# Shaping a minibinder for the NTR domain of complement C3

The starting design is an 82-residue, four-helix minibinder set against the NTR domain of human complement C3. Every structure and binding outcome here is a computed prediction, not a measurement.

Target: CFIQKSDDKVTLEERLDKACEPGVDYVYKTRLVKVQLSNDFDEYIMAIEQTIKSGSDEVQVGQQRTFISPIKCREALKLEEKKHYLMWGLSSDFWGEKPNLSYIIGKDTWVEHWPEEDECQDEENQKQCQDLGAFTESMVVFGC

Starting design: SLLEEIRKIIKKSMGEGVNEIFIKRNKDFVESLMAKGMSYEEIKKVFEKNLERTKENFPEEKYRRVKSMFKDVLKVVKRYLQ

Folding the sequences together gives this model.
Amino acid sequence: CFIQKSDDKVTLEERLDKACEPGVDYVYKTRLVKVQLSNDFDEYIMAIEQTIKSGSDEVQVGQQRTFISPIKCREALKLEEKKHYLMWGLSSDFWGEKPNLSYIIGKDTWVEHWPEEDECQDEENQKQCQDLGAFTESMVVFGC
Amino acid sequence: SLLEEIRKIIKKSMGEGVNEIFIKRNKDFVESLMAKGMSYEEIKKVFEKNLERTKENFPEEKYRRVKSMFKDVLKVVKRYLQ
């Protein structure tokens, strides 16, 4: 389980470089709507709030998508309902077909908590929030 | 130089505090398109596509600033291709 966390050292350039690596299909800002834990795998129902890079799914803003994850990643992910995330992943990390398409959270999936607007006022989050804004701007304006 | 022309344009349109990485990416973007041998009209179409994506993803004010920036950058591109 390789989950990218913004714990201290990820730079704006690193986010840009990695999100533009070959095989990365989508880049979204999401909001976690519902967590459905099970004995087989966990399901995370995400509302897609921004399509920073549109992928093969052609999802529209406001639509919801299921992201599935191995149970062993539950503790490392620690995803919380109502929180926002920067997510990107590979074109090979899909399960099924529409209308039952699911995204797979795998070793090459980026999942990073996106602080709330009021949390961005805290000194500890200011750099991350600034970098996420600049990342989004650069990705949207220039692409890869 | 192309970099200095682009820096001047971006600081005018996006503000003096704009991230230097954004300026570098703009320059690299333009150089990449010209290096592929694209015509002015082909490059203009790429800019128009990116501008539409910007309109879909950002508030009207940000969109207008990017639009103004692209207009000025395209003038520079046209001179370099003549």

The binder gathers around a hydrophobic stretch of target helix, V140, V141 and F142, using F22, F29, F58, V66 and F70. Binder R25, N50 and R53 hydrogen-bond to the backbone there. At the edges, binder I21 meets target L12, binder N57 reaches target Q50, and binder K62 forms a salt bridge with target E137.

## I10M + F29A + K62E

Should this combination be avoided?

Result: No, it boosts predicted binding and becomes the best design so far.

Binder M10 reaches target F142 as the small A29 largely lets go, and binder R25 gains a salt bridge to target D17. These gains may outweigh placing binder E62 beside the like-charged target E137, though no change is tested alone.

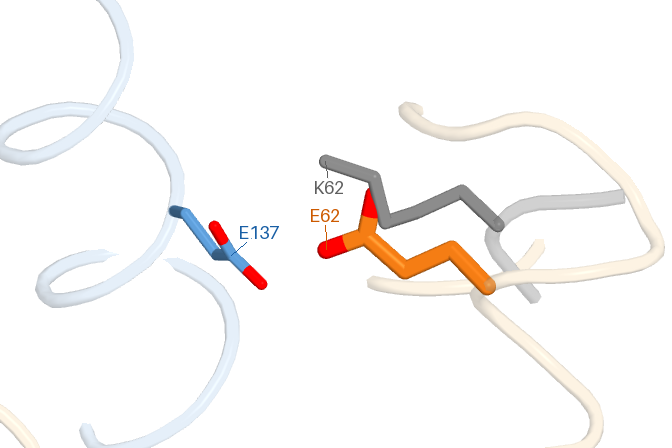
K62E beside target E137, with the old side chain gray, the new one orange and the target blue. The close-ups each come from a single predicted structure, whose polar contacts are dashed; the text counts only contacts that most of the models share.

## N19S + N26L + E60I

Does this mutant sacrifice binding strength?

Result: No, predicted strength is about the same, and the changes are not kept.

Leucine at binder position 26 rests against target F142 just as asparagine does. Binder S19 and I60 make no lasting contact with the target.

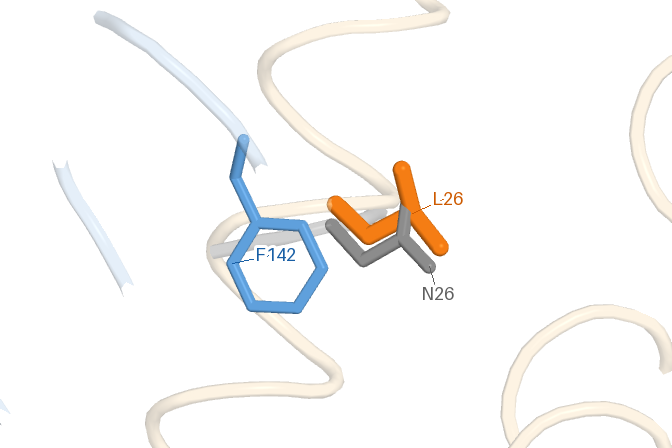
N26L beside target F142.

## N50I + R53E + M69W

Is binding worse or better with these changes?

Result: Far worse in the prediction, so they are dropped.

The mutant has no reliable modeled placement. It removes the side chains that hydrogen-bond to the backbone of target V141, T51 and I52, and puts a bulky tryptophan where binder M69 meets target F142. Either lost bonds or crowding could be responsible.

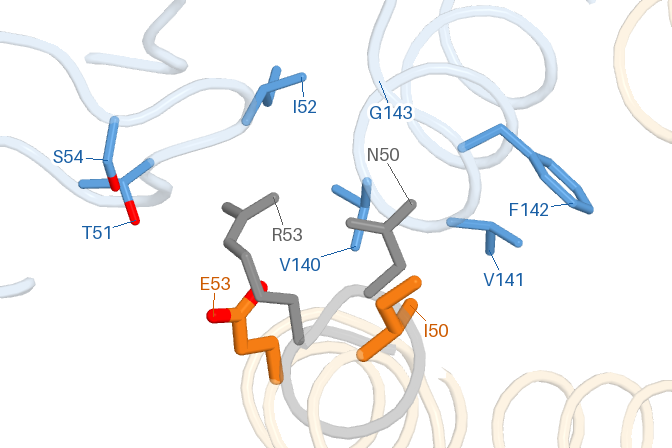
N50I + R53E with target T51, I52 and V140 to G143.

## N26Q + N50R + R53K

Should these changes be avoided?

Result: No, predicted binding rises, making this the best design so far.

The longer binder R50 moves its hydrogen bond from the backbone of target V141 to that of F142, and also lies against F142, as Q26 does on the binder. Binder K53 bonds to target T51 and S54 while touching V140. Long side chains with polar tips seem to suit this mixed surface.

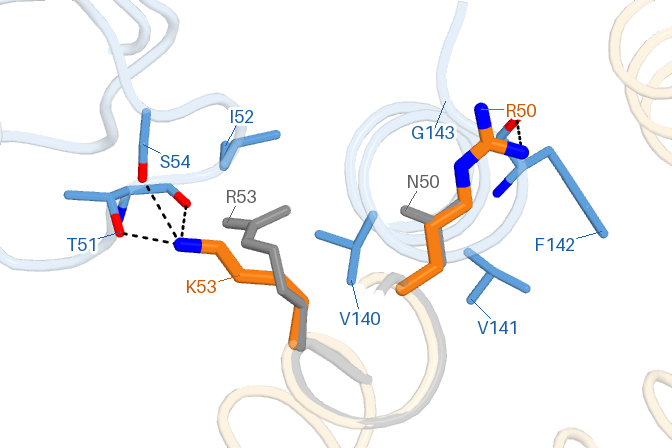
R53K + N50R with target T51, S54, V140 and F142.

## K53R + E62K + Y80R

Does this combination cost binding strength?

Result: No, computed strength is roughly preserved, and the best design so far stands.

Binder K62 restores the salt bridge to target E137. Binder R53 bonds to the backbone of target T51 and I52 but gives up S54 and V140. These effects may cancel, or each may be small. Binder position 80 stays off the interface.

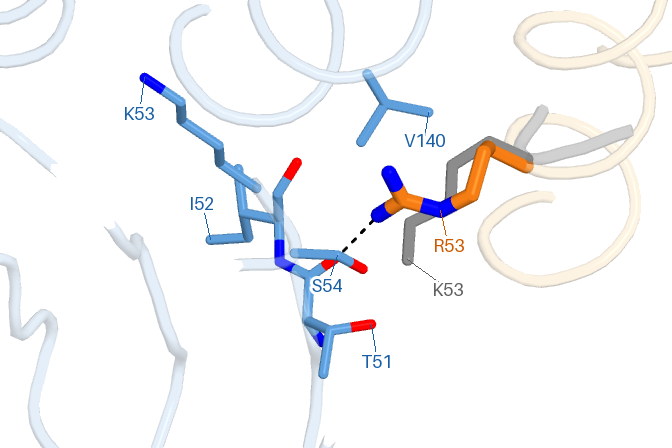
K53R with target T51, I52, S54 and V140.

## Q26A + R50N + E62K

Is binding worse or better in this mutant?

Result: Neither; the prediction is essentially unchanged, and nothing carries forward.

Binder N50 returns to the backbone of target V141, and the salt bridge to target E137 reappears. Target F142 loses its packing with binder positions 10, 25 and 50 but gains binder A29 and F70, suggesting that its ring can be covered in different ways.

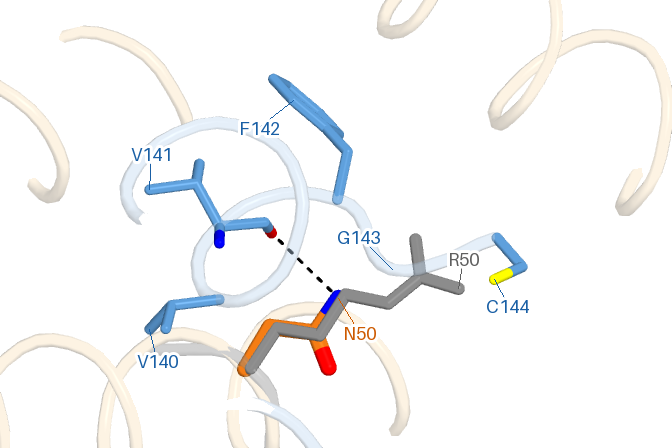
R50N with target V140 to C144.

## K49E + N57M + R65K

Should this mutant be avoided?

Result: No, it improves modeled binding and is now the best design so far.

Binder M57 gives up a hydrogen bond to target Q50 but lies against both Q50 and V140, a natural fit for a flexible, nonpolar side chain. It is the likeliest contributor, since binder positions 49 and 65 make no steady target contact, though their changes could act indirectly.

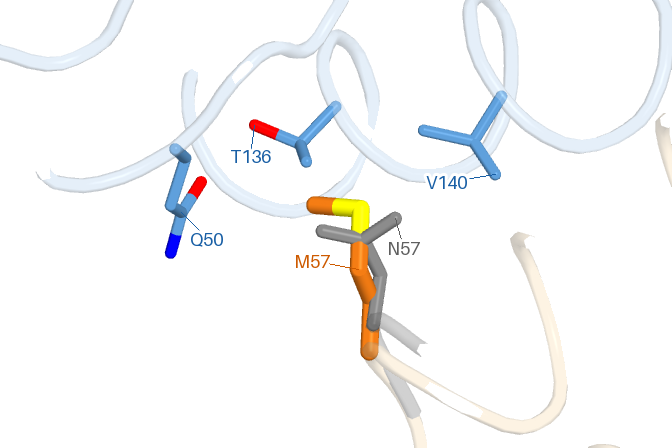
N57M with target Q50, T136 and V140.

## K53R + M57H + Y80R

Do these changes sacrifice binding strength?

Result: Yes, predicted strength falls, so they are set aside.

Binder H57 loses contact with target Q50, and binder R53 no longer touches target V140. Both make new hydrogen bonds, which apparently fail to repay the lost packing.

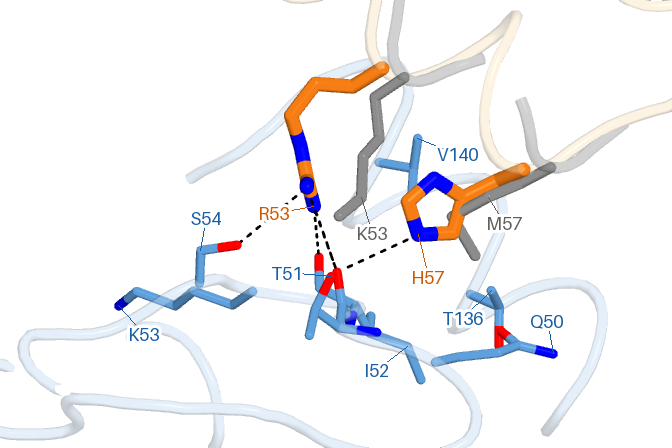
K53R + M57H with target Q50, T51, S54 and V140.

## I21Y + R25N + R50M

Is binding worse or better with this combination?

Result: Much worse, as computed, and it is discarded.

No dependable complex emerges. Asparagine cannot reproduce binder R25's salt bridge to target D17, and methionine cannot donate binder R50's hydrogen bond to target F142. Tyrosine may also fit poorly beside target L12.

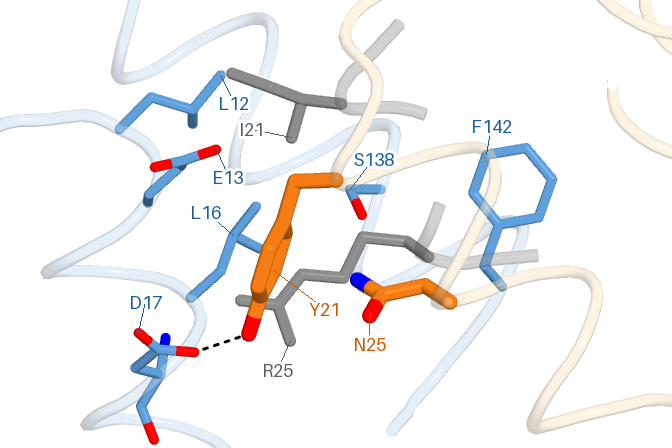
I21Y + R25N with target L12, L16, D17 and F142.

## K24H + K53E + F58S

Should this set of changes be avoided?

Result: Yes, predicted binding drops sharply, and it is not kept.

Binder E53 loses lysine's bonds to target T51 and only grazes V140. Binder S58 loses the ring's contacts with target T136, E137 and V140. Uncovering V140 from both positions probably matters more than losing binder K24's faint touch on target E13.

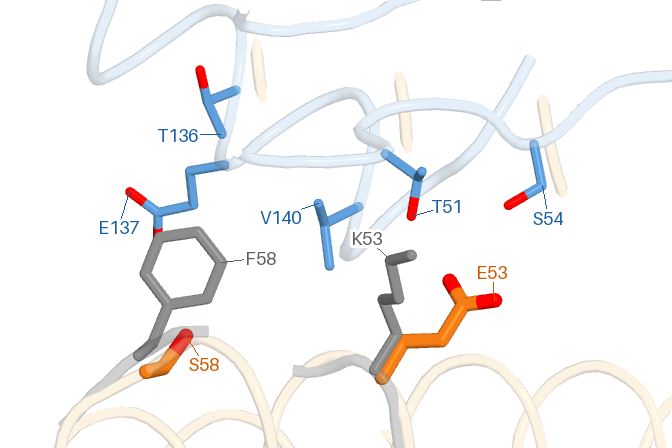
K53E + F58S with target T51, T136, E137 and V140.

## N19L + R25S + V66F

Does this mutant give up binding strength?

Result: Yes, the predicted loss is large, so it goes no further.

The short binder S25 still touches target F142 but loses L16 and the D17 salt bridge. Binder F66 adds contact with target E137, while binder L19 only brushes the surface. Packing shifts elsewhere too, but the missing arginine is a plausible main cause.

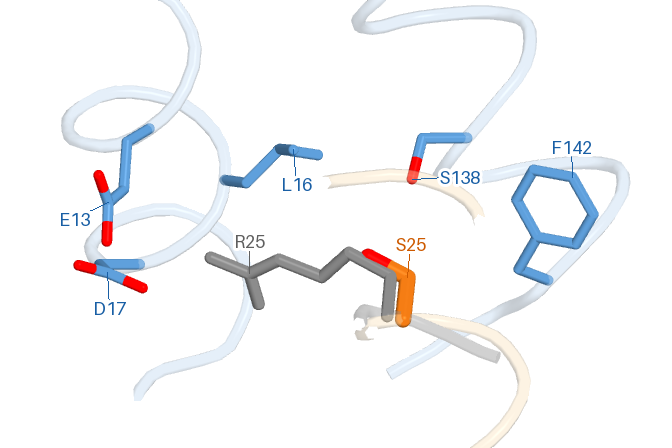
R25S with target L16, D17 and F142.

## A29Y + K53Y + E62Y

Is binding worse or better with these tyrosines?

Result: Far worse in the model, and none is retained.

Binder Y29 reaches target G143 and C144, and binder Y62 hydrogen-bonds to target E137. However, binder Y53 loses the bonds to target T51, and binder R50 switches to the backbone of target M139 to V141. The bulky rings may push the interface into a less favorable arrangement.

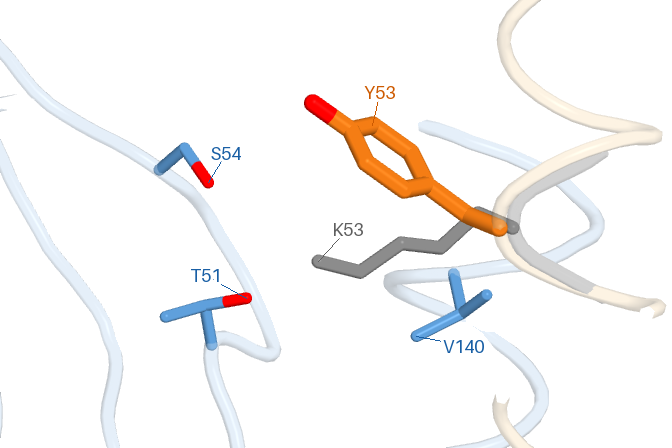
K53Y with target T51, S54 and V140.

## R25T + R50Y + K53N

Is this a combination to avoid?

Result: Yes, expected binding falls steeply, and it is dropped.

The binder cannot be placed with confidence. It loses the long, positive side chains that bond to target D17, F142 and T51 all at once, so their separate shares of the loss are unknown.

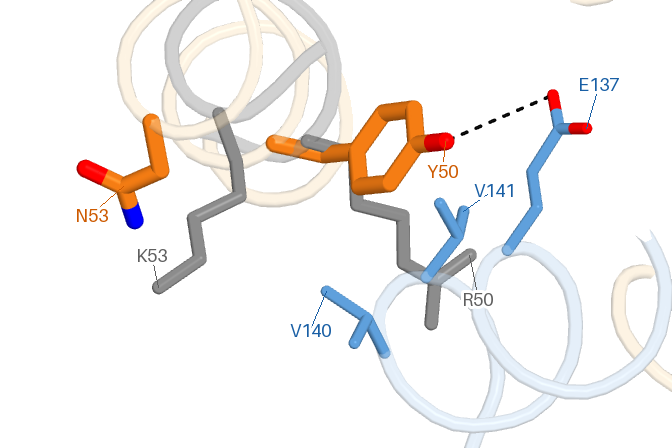
R50Y + K53N with target E137, V140 and V141, the old binder laid onto the new pose.

## R50N + M57N + E62K

Does restoring these starting residues sacrifice binding strength?

Result: Yes, predicted strength declines, so the best design so far stays.

Binder N57 regains its hydrogen bond to target Q50, but both it and binder K53 lose contact with target V140. Because R50N + E62K is neutral alongside Q26A, losing methionine is the likeliest explanation. The restored salt bridge to target E137 does not offset the loss.

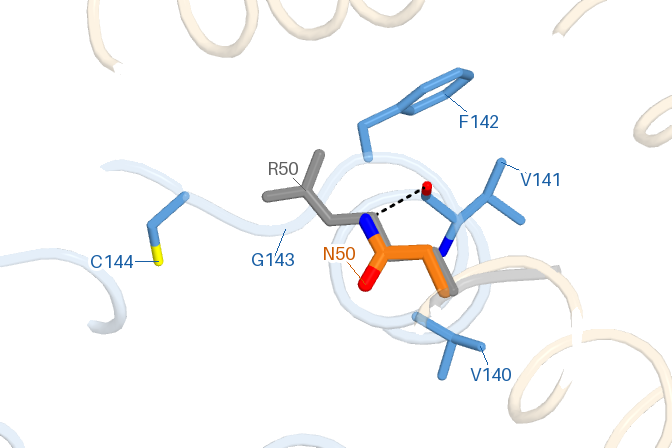
R50N with target V140 to C144.

## I21L + R25L + Q26L

Is binding worse or better with these leucines?

Result: Worse, by prediction, and they are not adopted.

Binder L21 keeps contact with target L12, and binder L25 and L26 both touch target F142. Yet the arginine's links to target L16 and D17 vanish, and binder F22 loses target E137 and S138. Hydrophobic contact alone seems insufficient at position 25.

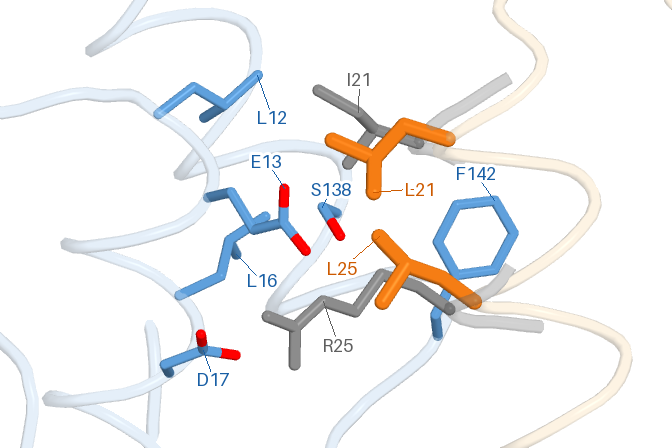
R25L + I21L with target L12, L16, D17 and F142.

## R25V + M57T + V66L

Should these changes be avoided?

Result: Yes, computed binding drops a long way, and they are rejected.

The modeled placement is too uncertain to read contacts from. Valine has no charge to offer target D17, and threonine is probably too short to span target Q50 and V140. The effect of V66L cannot be separated.

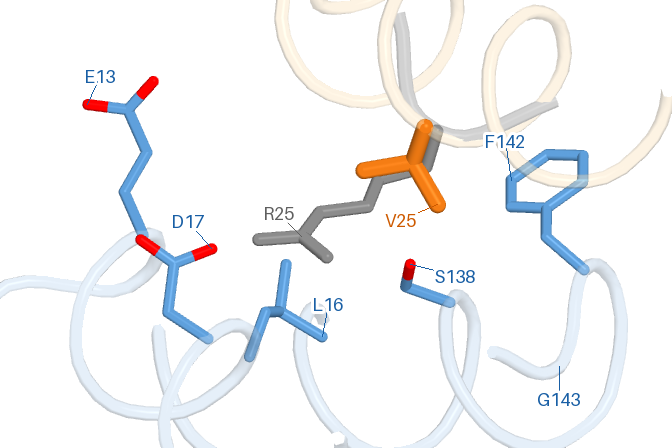
R25V with target L16, D17 and F142.

## The final design

The overall best is the mutant that adds K49E + N57M + R65K to the earlier I10M + F29A + K62E and N26Q + N50R + R53K. It has a confidently modeled interface and is predicted to bind far better than the start.

Final design: SLLEEIRKIMKKSMGEGVNEIFIKRQKDAVESLMAKGMSYEEIKKVFEERLEKTKEMFPEEEYRKVKSMFKDVLKVVKRYLQ

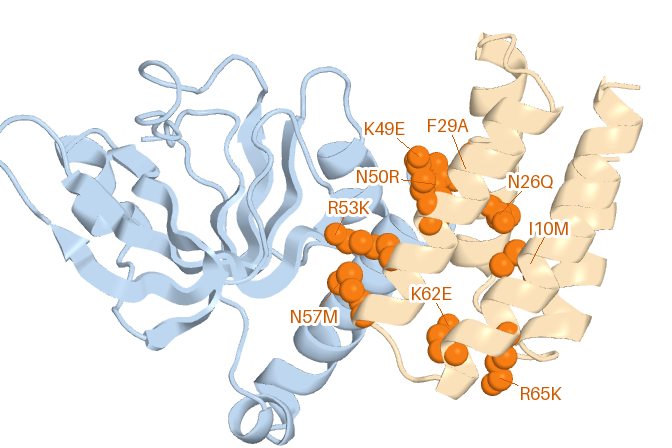
The whole final complex, with the target pale blue, the binder pale orange and side chains that differ from the start as orange spheres.

## What this target wants from a binder

The predictions favor nonpolar cover over the target's hydrophobic stretch. Binder M57 and F58 cover target V140, binder V66 and F70 meet target V141, and binder M10, F22 and M69 surround target F142. At position 57, designs with methionine fare better than those with asparagine, histidine or threonine.

Around that core, they favor long, positive side chains that both pack and make polar bonds. Binder R25 links target L16, D17 and F142, and every mutant replacing it fares worse. Position 53 suits lysine, or sometimes arginine, bonding to target T51. Position 50 suits a donor to the target backbone, with arginine in the final design and asparagine workable in some combinations.

Binder position 26 appears tolerant, and a salt bridge from position 62 to target E137 brings no evident gain. Since the changes come in groups, these preferences are inferences. The predictions argue against shortening or neutralizing binder R25, putting an acidic, aromatic or short residue at 53, placing a hydrophobic one at 50, or removing the ring at 58.